# Mutating a nanobody against an archaeal translation elongation factor-like protein

Target sequence: MEKMNEEKNVGVVIQYFAKAQAAAVQITEGEVKVGDTLRFKGSTTDFEQEIDSMQVDRNPVQNAKAGEAVGIAVKERVRPNDKVFLVQ

Starting nanobody, numbered sequentially along the chain: QVQLQESGGGLVQAGGSLRLSCAASGSTSNIKYEGWYRQAPGKEREFVAGILSSGGQSYADSVKGRFTISRDNDTVYLQMNSLKPEDTAVYYCAAITVLGGSAFDFDKYWGQGTQVTVSS

Predicted complex (target, then binder):
């Protein structure tokens, strides 16, 4: 049993904002909801985080679908082009 | 503010190729991500491909290996090969700008769309 928790690539980091400790993320496939666990992975990045909140145009949202960009608070630094996976 | 103008759409036979262009003008230095989206009649708009200002590329699973996004200055291209009838849609260029130092203060700009029709 090698992997019961498959991860689906659902997005990409556009930009990180260090003072806000948040990332702008483009959702590329599927849907992300508040409460989901996301993995941020890149050459210098590898962590998982349960998402407490997301914003679109400074408004809280409960989900984001492919085609939308959202702001997500992150516990660690991410970099542009880091991939975002939904941990299932 | 940013203006986007698409070109390159048209009618093509299945298996054929098209190249879409998206020329950006205006305040283009704030653009951090540009991409292509498509919408077929009666369906929601979906992501196709995008490119970061730093050059990183992203693709929807349905087009990987067939479509290639690239950028030359303020023009973003979508090369579409091995086209299928399922690729028939209006294709929209979009740009995301990030203002100031806030992750939550960004704008999205859309082009007018260009029709791609793939006949069998």
């Amino acid at each position: 049993m090698e992997k019961m928790n498959e991860e689906k690539n659902v997005g990409v980091v556009i930009q990180y904002f260090a003072k806000a400790q948040a990332a702008a993320v483009q959702i590329t496939e599927g849907e992300v909801k508040v409460g989901d666990t996301l993995r941020f992975k890149g050459s210098t990045t590898d962590f998982e985080q349960e998402i407490d909140s997301m914003q679109v145009d400074r408004n809280p949202v409960q989900n984001a679908k492919a085609g939308e960009a959202v702001g997500i608070a992150v516990k660690e630094r991410v970099r542009p082009n880091d991939k975002v996976f939904l941990v299932q | 503010q940013v203006q986007l103008q698409e070109s390159g759409g048209g009618l093509v036979q299945a298996g054929g190729s098209l190249r879409l262009s998206c020329a950006a003008s205006g305040s283009t230095s704030n653009i951090k991500y540009e991409g292509w989206y498509r919408q077929a009649p009666g369906k929601e708009r979906e992501f196709v491909a995008g490119i970061l200002s730093s050059g990183g590329q992203s693709y929807a699973d349905s087009v990987k290996g067939r479509f290639t996004i690239s950028r030359d200055n303020d023009t973003v291209y979508l090369q579409m090969n091995s086209l299928k009838p399922e690729d028939t849609a209006v294709y929209y260029c979009a740009a995301i700008t990030v203002l100031g130092g806030s992750a939550f203060d960004f704008d999205k700009y859309w082009g007018q769309g260009t029709q791609v029709t793939v006949s069998s």

All structures and binding outcomes here are computed predictions, not measurements.

## L52Y/S102G

Should L52Y/S102G count as a gain of binding? No, the prediction is a large loss. In the starting design, CDR2's Leu52 rests against target Ile14, Pro80 and Asn81, while CDR3's Ser102 grazes target Phe17. The candidate cannot be placed reliably, so its contacts offer no explanation.

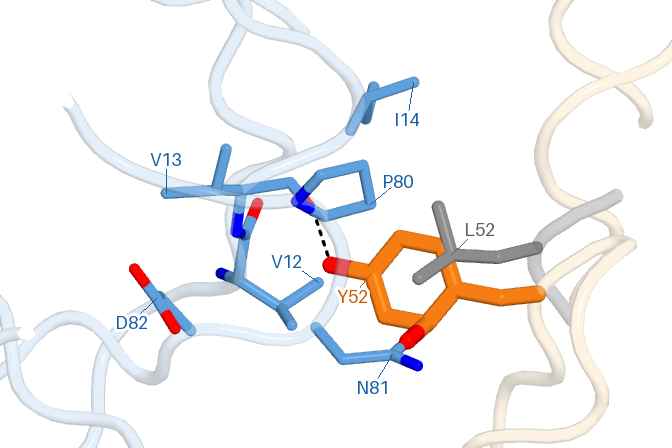
L52Y near target Ile14, Pro80 and Asn81, with the old side chain gray, the new one orange and target residues blue. In every panel, a dashed line is a polar contact in that particular model; the discussion ignores those that don't recur across predictions.

## K32Y/V98L

Does K32Y/V98L weaken binding? No, predicted binding looks unaffected. In CDR1, Tyr32 lies against target Gln15 as lysine did. In CDR3, Leu98 keeps valine's contact with target Phe17 and adds Gln15. The starting design remains the current lead.

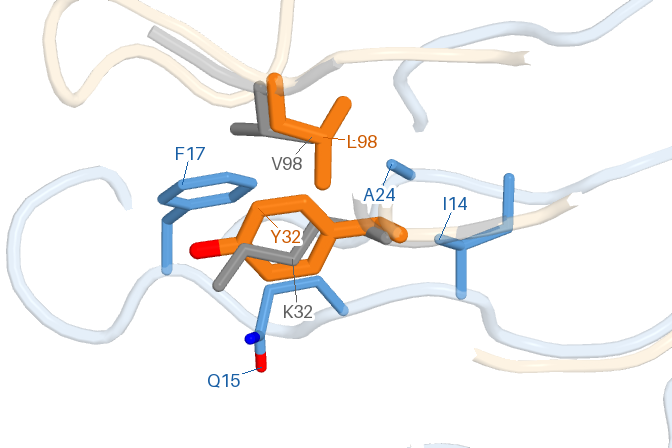
K32Y/V98L beside target Gln15 and Phe17.

## S58H

How does S58H compare with the current lead? It outperforms it in predicted affinity and takes its place. CDR2's Ser58 only brushed the target. Histidine settles against target Val12 and Lys83 and hydrogen-bonds to Asn81, so its longer reach and polar ring probably both help.

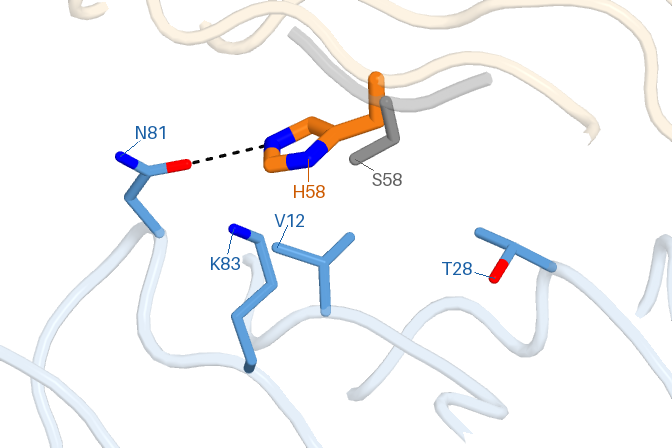
S58H among target Val12, Asn81 and Lys83.

## G101L/F104Y

Is G101L/F104Y expected to keep, gain or lose binding? It likely loses binding. In CDR3, Gly101 skimmed target Phe17 and Ala20, whereas leucine finds no stable partner. Tyr104 keeps phenylalanine's contacts with target Ala22, Gln55 and Gly71 and makes a backbone hydrogen bond with Arg58. These contacts leave the loss unexplained.

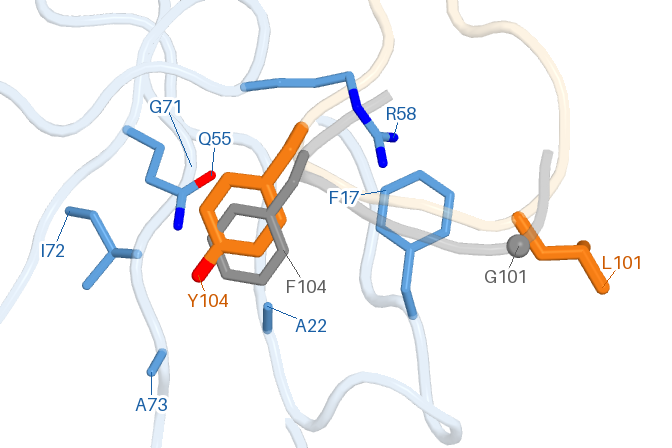
G101L/F104Y with target Phe17, Ala22, Gln55 and Gly71.

## K108R

Is K108R likely to strengthen binding? No, it probably weakens it. CDR3's Lys108 lightly touches target Gly67, Glu68 and Ala69. Arginine grazes only Ala69, and the binder's Phe106 loses target Ala24. Keeping the positive charge is apparently not enough.

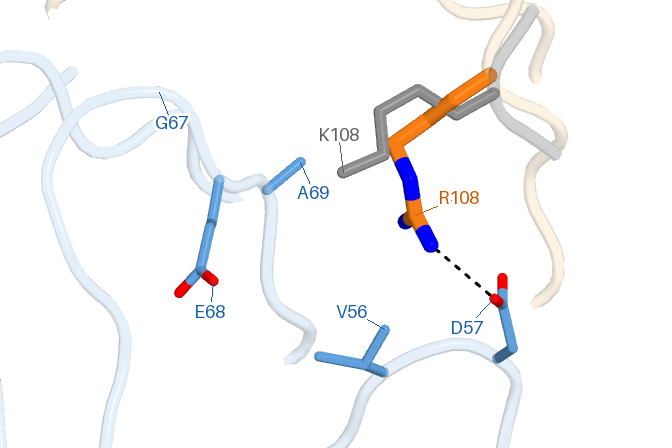
K108R near target Gly67, Glu68 and Ala69.

## K108V

Would K108V be a gain-of-binding mutation? No, it is predicted to lose binding. Valine has no consistent contact with the target. A short, nonpolar side chain seems unable to replace even lysine's light touch on the target's Gly67 to Ala69 stretch.

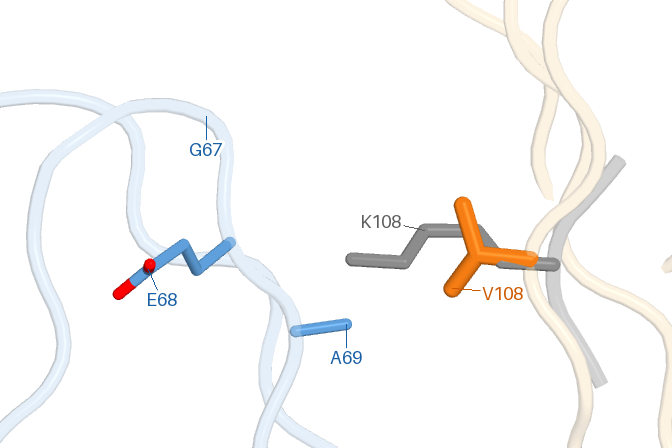
K108V opposite target Gly67, Glu68 and Ala69.

## G100D/S102D

Does G100D/S102D weaken binding? No, it is predicted to strengthen it, and becomes the current lead. In CDR3, Asp100 skims target Phe17 as glycine did. Asp102 trades serine's faint contacts for packing against target Lys19, whose opposite charge may suit it. The binder's Val98, Phe104 and Phe106 also gain target Gln15, Ala20 and Phe17, respectively. Neither aspartate can be credited alone.

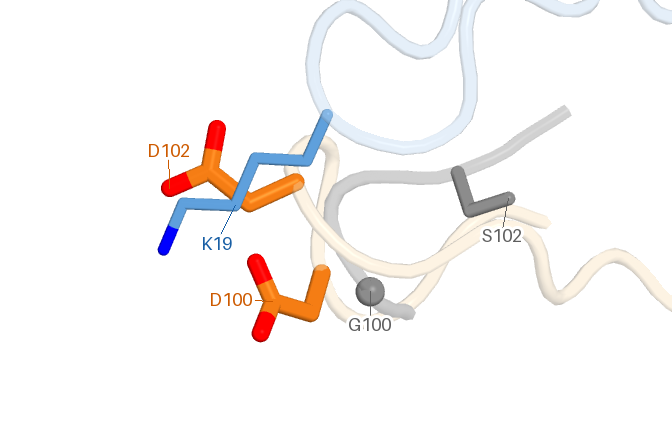
G100D/S102D with target Lys19, the old binder overlaid on the new pose.

## G101K/F106K

How does G101K/F106K measure up to the current lead? Its predicted affinity falls far short. CDR3's Phe106 lay against target Phe17, Ala24, Ala69 and Gly71, but lysine makes just a backbone hydrogen bond to Asp57. Lys101 presses on target Phe17, which glycine only skimmed, and the binder's Asp102 loses target Lys19. Removing a ring from a largely nonpolar patch is a plausible cause.

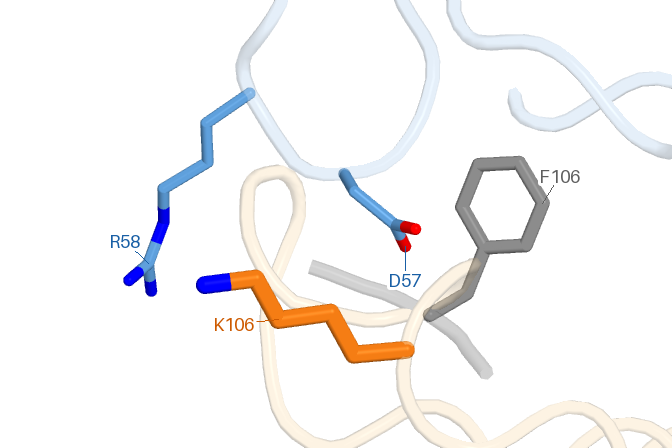
F106K near target Asp57 and Arg58, the old binder overlaid on the new pose.

## L52A/D102N

Should we expect L52A/D102N to keep, gain or lose binding? A large loss is likely. It shortens the leucine lying on target Ile14 and Asn81 and neutralizes the aspartate beside target Lys19. Either could matter, but no dependable pose emerges to tell us.

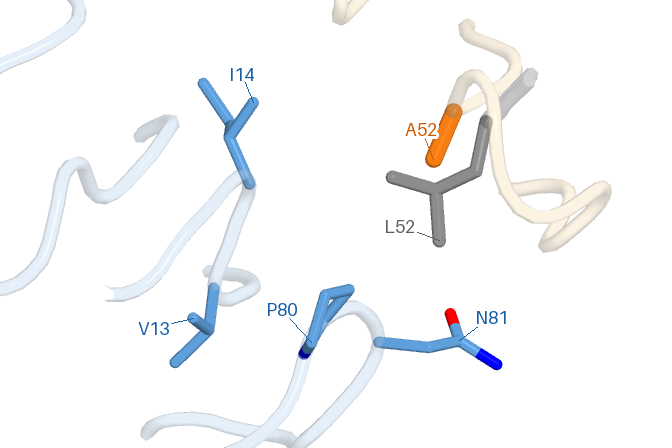
L52A near target Ile14, Pro80 and Asn81.

## F104S/F106Y

Is F104S/F106Y likely to tighten binding? No, it probably loosens it. Of phenylalanine's target partners, Ser104 keeps Phe17 but gives up Ala20, Ala22, Gln55 and Gly71. Tyr106 retains most of its packing and hydrogen-bonds to the target backbone at Gln55, Ala69 and Gly71. Meanwhile, the binder's Asp107 loses its salt bridge with target Arg58. New hydrogen bonds do not guarantee a better design.

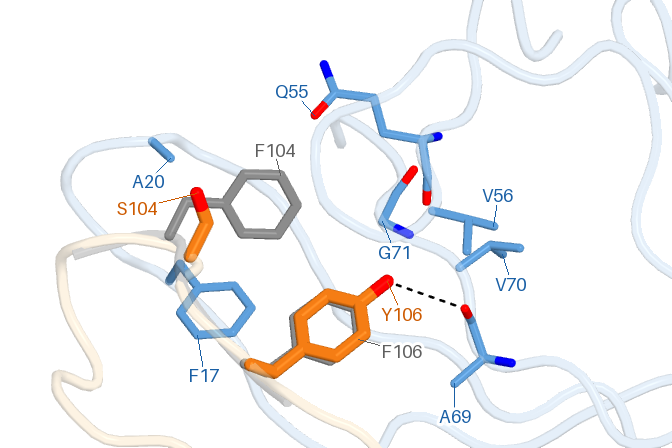
F104S/F106Y with target Phe17, Gln55, Ala69 and Gly71.

## G101E/F106W

Does G101E/F106W qualify as a gain of binding? Yes, a gain is predicted, and it becomes the current lead. Trp106 keeps target Phe17, Ala24 and Ala69 and swaps Gly71 for Val70, a nonpolar surface that may suit its broader ring. Glu101, like glycine, only skims target Gln15 through Ala18. Elsewhere, the binder's Leu52 picks up target Pro80, and its Asp102 forms a backbone hydrogen bond with target Lys19.

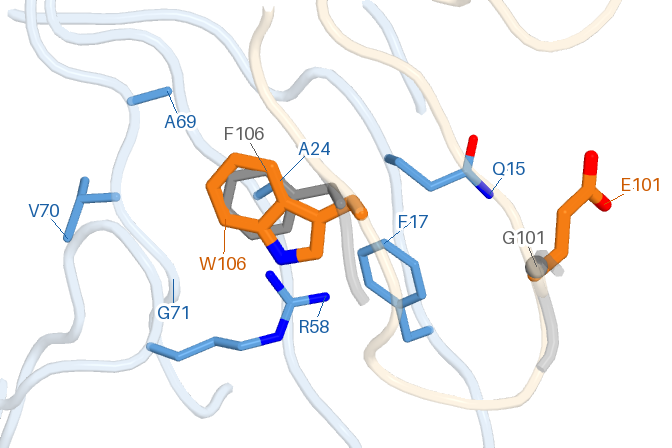
G101E/F106W with target Gln15, Phe17, Ala24, Ala69 and Val70.

## I96T/D100M

Does I96T/D100M weaken binding? Yes, sharply, according to the prediction. CDR3's Thr96 still meets target Ile14, and Met100 grazes target Phe17 as aspartate did. Some contacts form elsewhere, but framework residues Tyr37 and Phe47 stop packing on target Gln26, and the binder's Leu52 loses target Ile14. A smaller, more polar residue beside Ile14 may unsettle the fit, though the lost charge could also contribute.

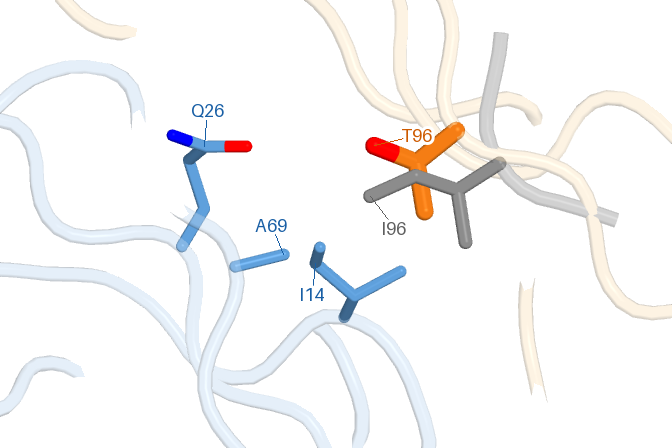
I96T beside target Ile14, Gln26 and Ala69.

## Y33K/L52Y

Where does Y33K/L52Y stand against the current lead? Far behind in predicted affinity. CDR1's Tyr33 spanned target Ile14 and Gln26, and lysine keeps only Ile14. Tyr52 retains leucine's partners and adds hydrogen bonds to the backbone of target Val13 and Asn81. However, the binder's Phe47, His58 and Asp61 lose contacts with target Gln26, Asn81 and Glu29, respectively, suggesting that the pair disturbs the surrounding interface.

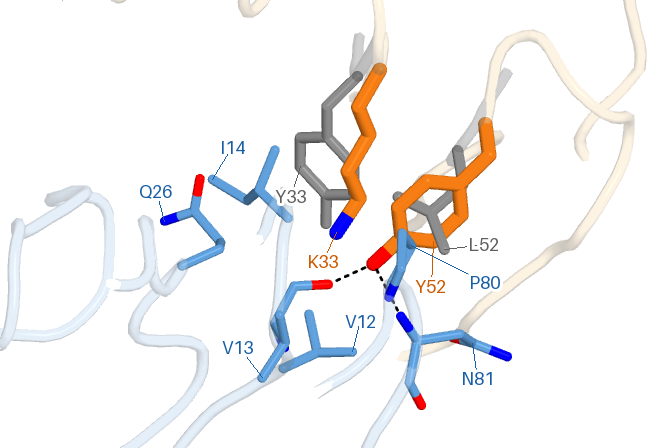
Y33K/L52Y among target Val13, Ile14, Gln26 and Asn81.

## I96F/F104G

Is I96F/F104G expected to hold, gain or lose binding? It likely gains, and becomes the current lead. Phe96 extends isoleucine's contact with target Ile14 to Gln15 and Ala24. Gly104 gives up its predecessor's packing and just brushes target Phe17 and Ala20. The binder's Lys108 gains a hydrogen bond to target Gln26, while its Asp102 loses the one to target Lys19. The new ring may outweigh the lost one, or glycine may let the loop settle.

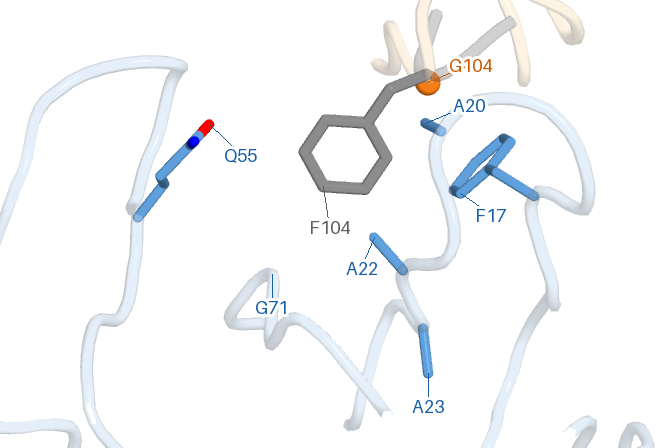
F104G near target Phe17, Ala20, Ala22 and Gly71.

## K108L

Is K108L likely to improve binding? No, it probably weakens it greatly. Lys108 now hydrogen-bonds to target Gln26 and the backbone of Gly67. Leucine can do neither and holds no lasting contact. Together with the arginine and valine results, this suggests that both lysine's shape and its amino tip matter.

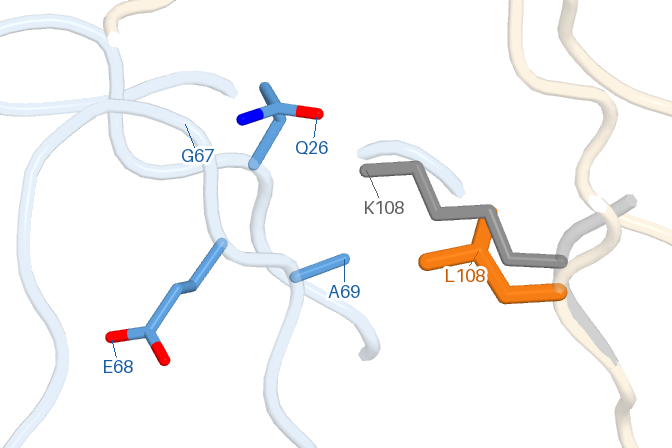
K108L opposite target Gln26 and Gly67.

## K32R

Should K32R be considered a gain of binding? No, the prediction is neutral. Lys32 grazes target Ile14 and Gln15, and arginine forms a hydrogen bond to Gln15. Perhaps that bond is worth little more than the ones to water it replaces. The current lead stays.

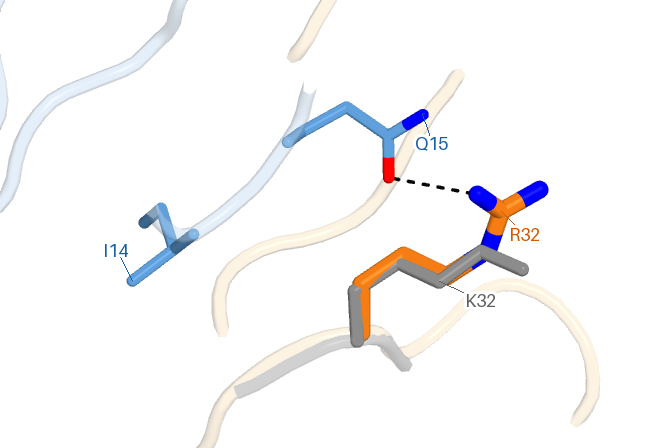
K32R beside target Ile14 and Gln15.

## K32R/Y33L

Does K32R/Y33L weaken binding? No, modelled binding is about the same, and the current lead stands. Arg32 again bonds to target Gln15. Leu33 covers target Ile14 and Gln26 as tyrosine did, although the binder's Leu52 loses target Pro80. Since K32R alone is neutral, position 33 appears not to need an aromatic ring.

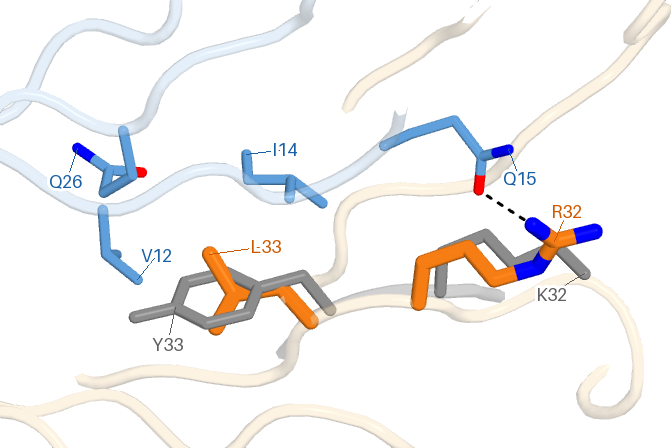
K32R/Y33L with target Ile14, Gln15 and Gln26.

## A103L/D105L

How does A103L/D105L compare with the current lead? It matches it closely in predicted affinity and is not carried forward. In CDR3, Leu103 skims target Ala20 just as alanine did, while Leu105 leans on target Arg58, which aspartate only grazed. Extra nonpolar bulk seems to bring little here.

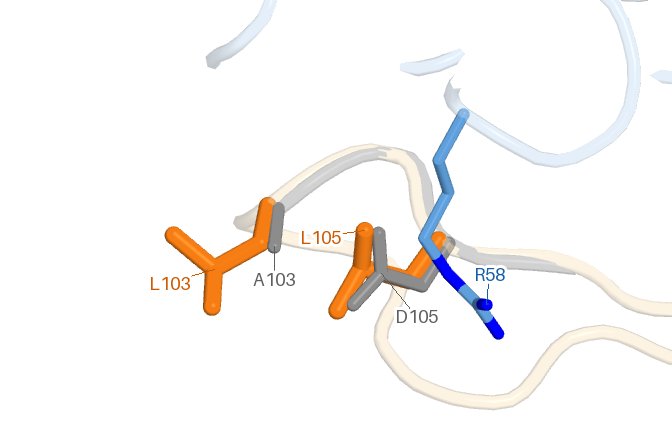
A103L/D105L with target Arg58.

## W106F

Is W106F expected to keep, gain or lose binding? It likely loses a great deal. Tryptophan covers target Phe17, Ala69 and Val70, whereas phenylalanine holds only Phe17. The binder's Lys108 also loses its hydrogen bond to target Gln26. This lone mutation isolates tryptophan's value in the current lead, probably because the larger ring bridges the whole patch.

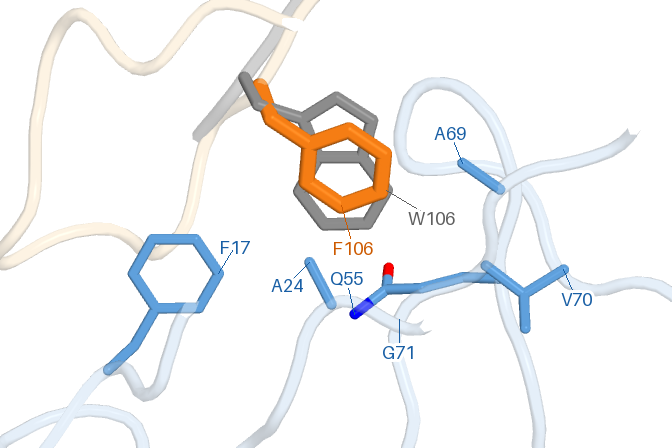
W106F among target Phe17, Ala69 and Val70.

## What this target wants from a binder

The best design carries S58H/I96F/G100D/G101E/S102D/F104G/F106W. It is predicted to bind far better than the start, with a confidently modelled interface.

Final sequence: QVQLQESGGGLVQAGGSLRLSCAASGSTSNIKYEGWYRQAPGKEREFVAGILSSGGQHYADSVKGRFTISRDNDTVYLQMNSLKPEDTAVYYCAAFTVLDEDAGDWDKYWGQGTQVTVSS

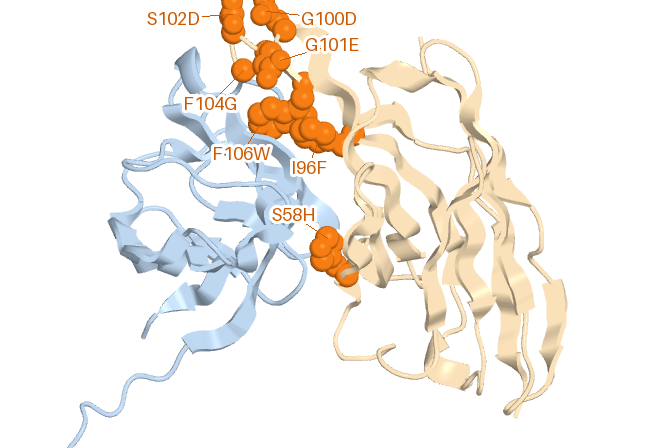
The final complex, with the target pale blue, the binder pale orange and side chains that differ from the start as orange spheres.

The predictions most clearly favor three binder residues, each isolated by a single mutation. Trp106 lays a broad ring across target Phe17, Ala69 and Val70. Lys108 reaches target Gln26 and the Gly67 backbone with its amino tip. His58 rests on target Val12 and hydrogen-bonds to Asn81.

They also favor nonpolar packing around target Ile14, from the binder's Phe96, Leu52 and either tyrosine or leucine at 33. Acidic residues at binder positions 100 to 102, with Asp102 against target Lys19, and glycine at 104 fare well too. Apart from leucine at 33, these preferences rest on paired mutations and are less certain. Framework residues Tyr37, Glu44, Phe47 and Asp61 contact target Gln26, Lys65, Thr28 and Glu29, respectively, but were never varied.

The predictions argue against shrinking Trp106 or replacing Lys108, even with arginine, and every candidate that changes Leu52 fares much worse. Added bulk or hydrogen bonds at binder positions 32, 98, 103 and 105 bring no clear predicted benefit, so a new contact is worth judging alongside what happens to the existing ones.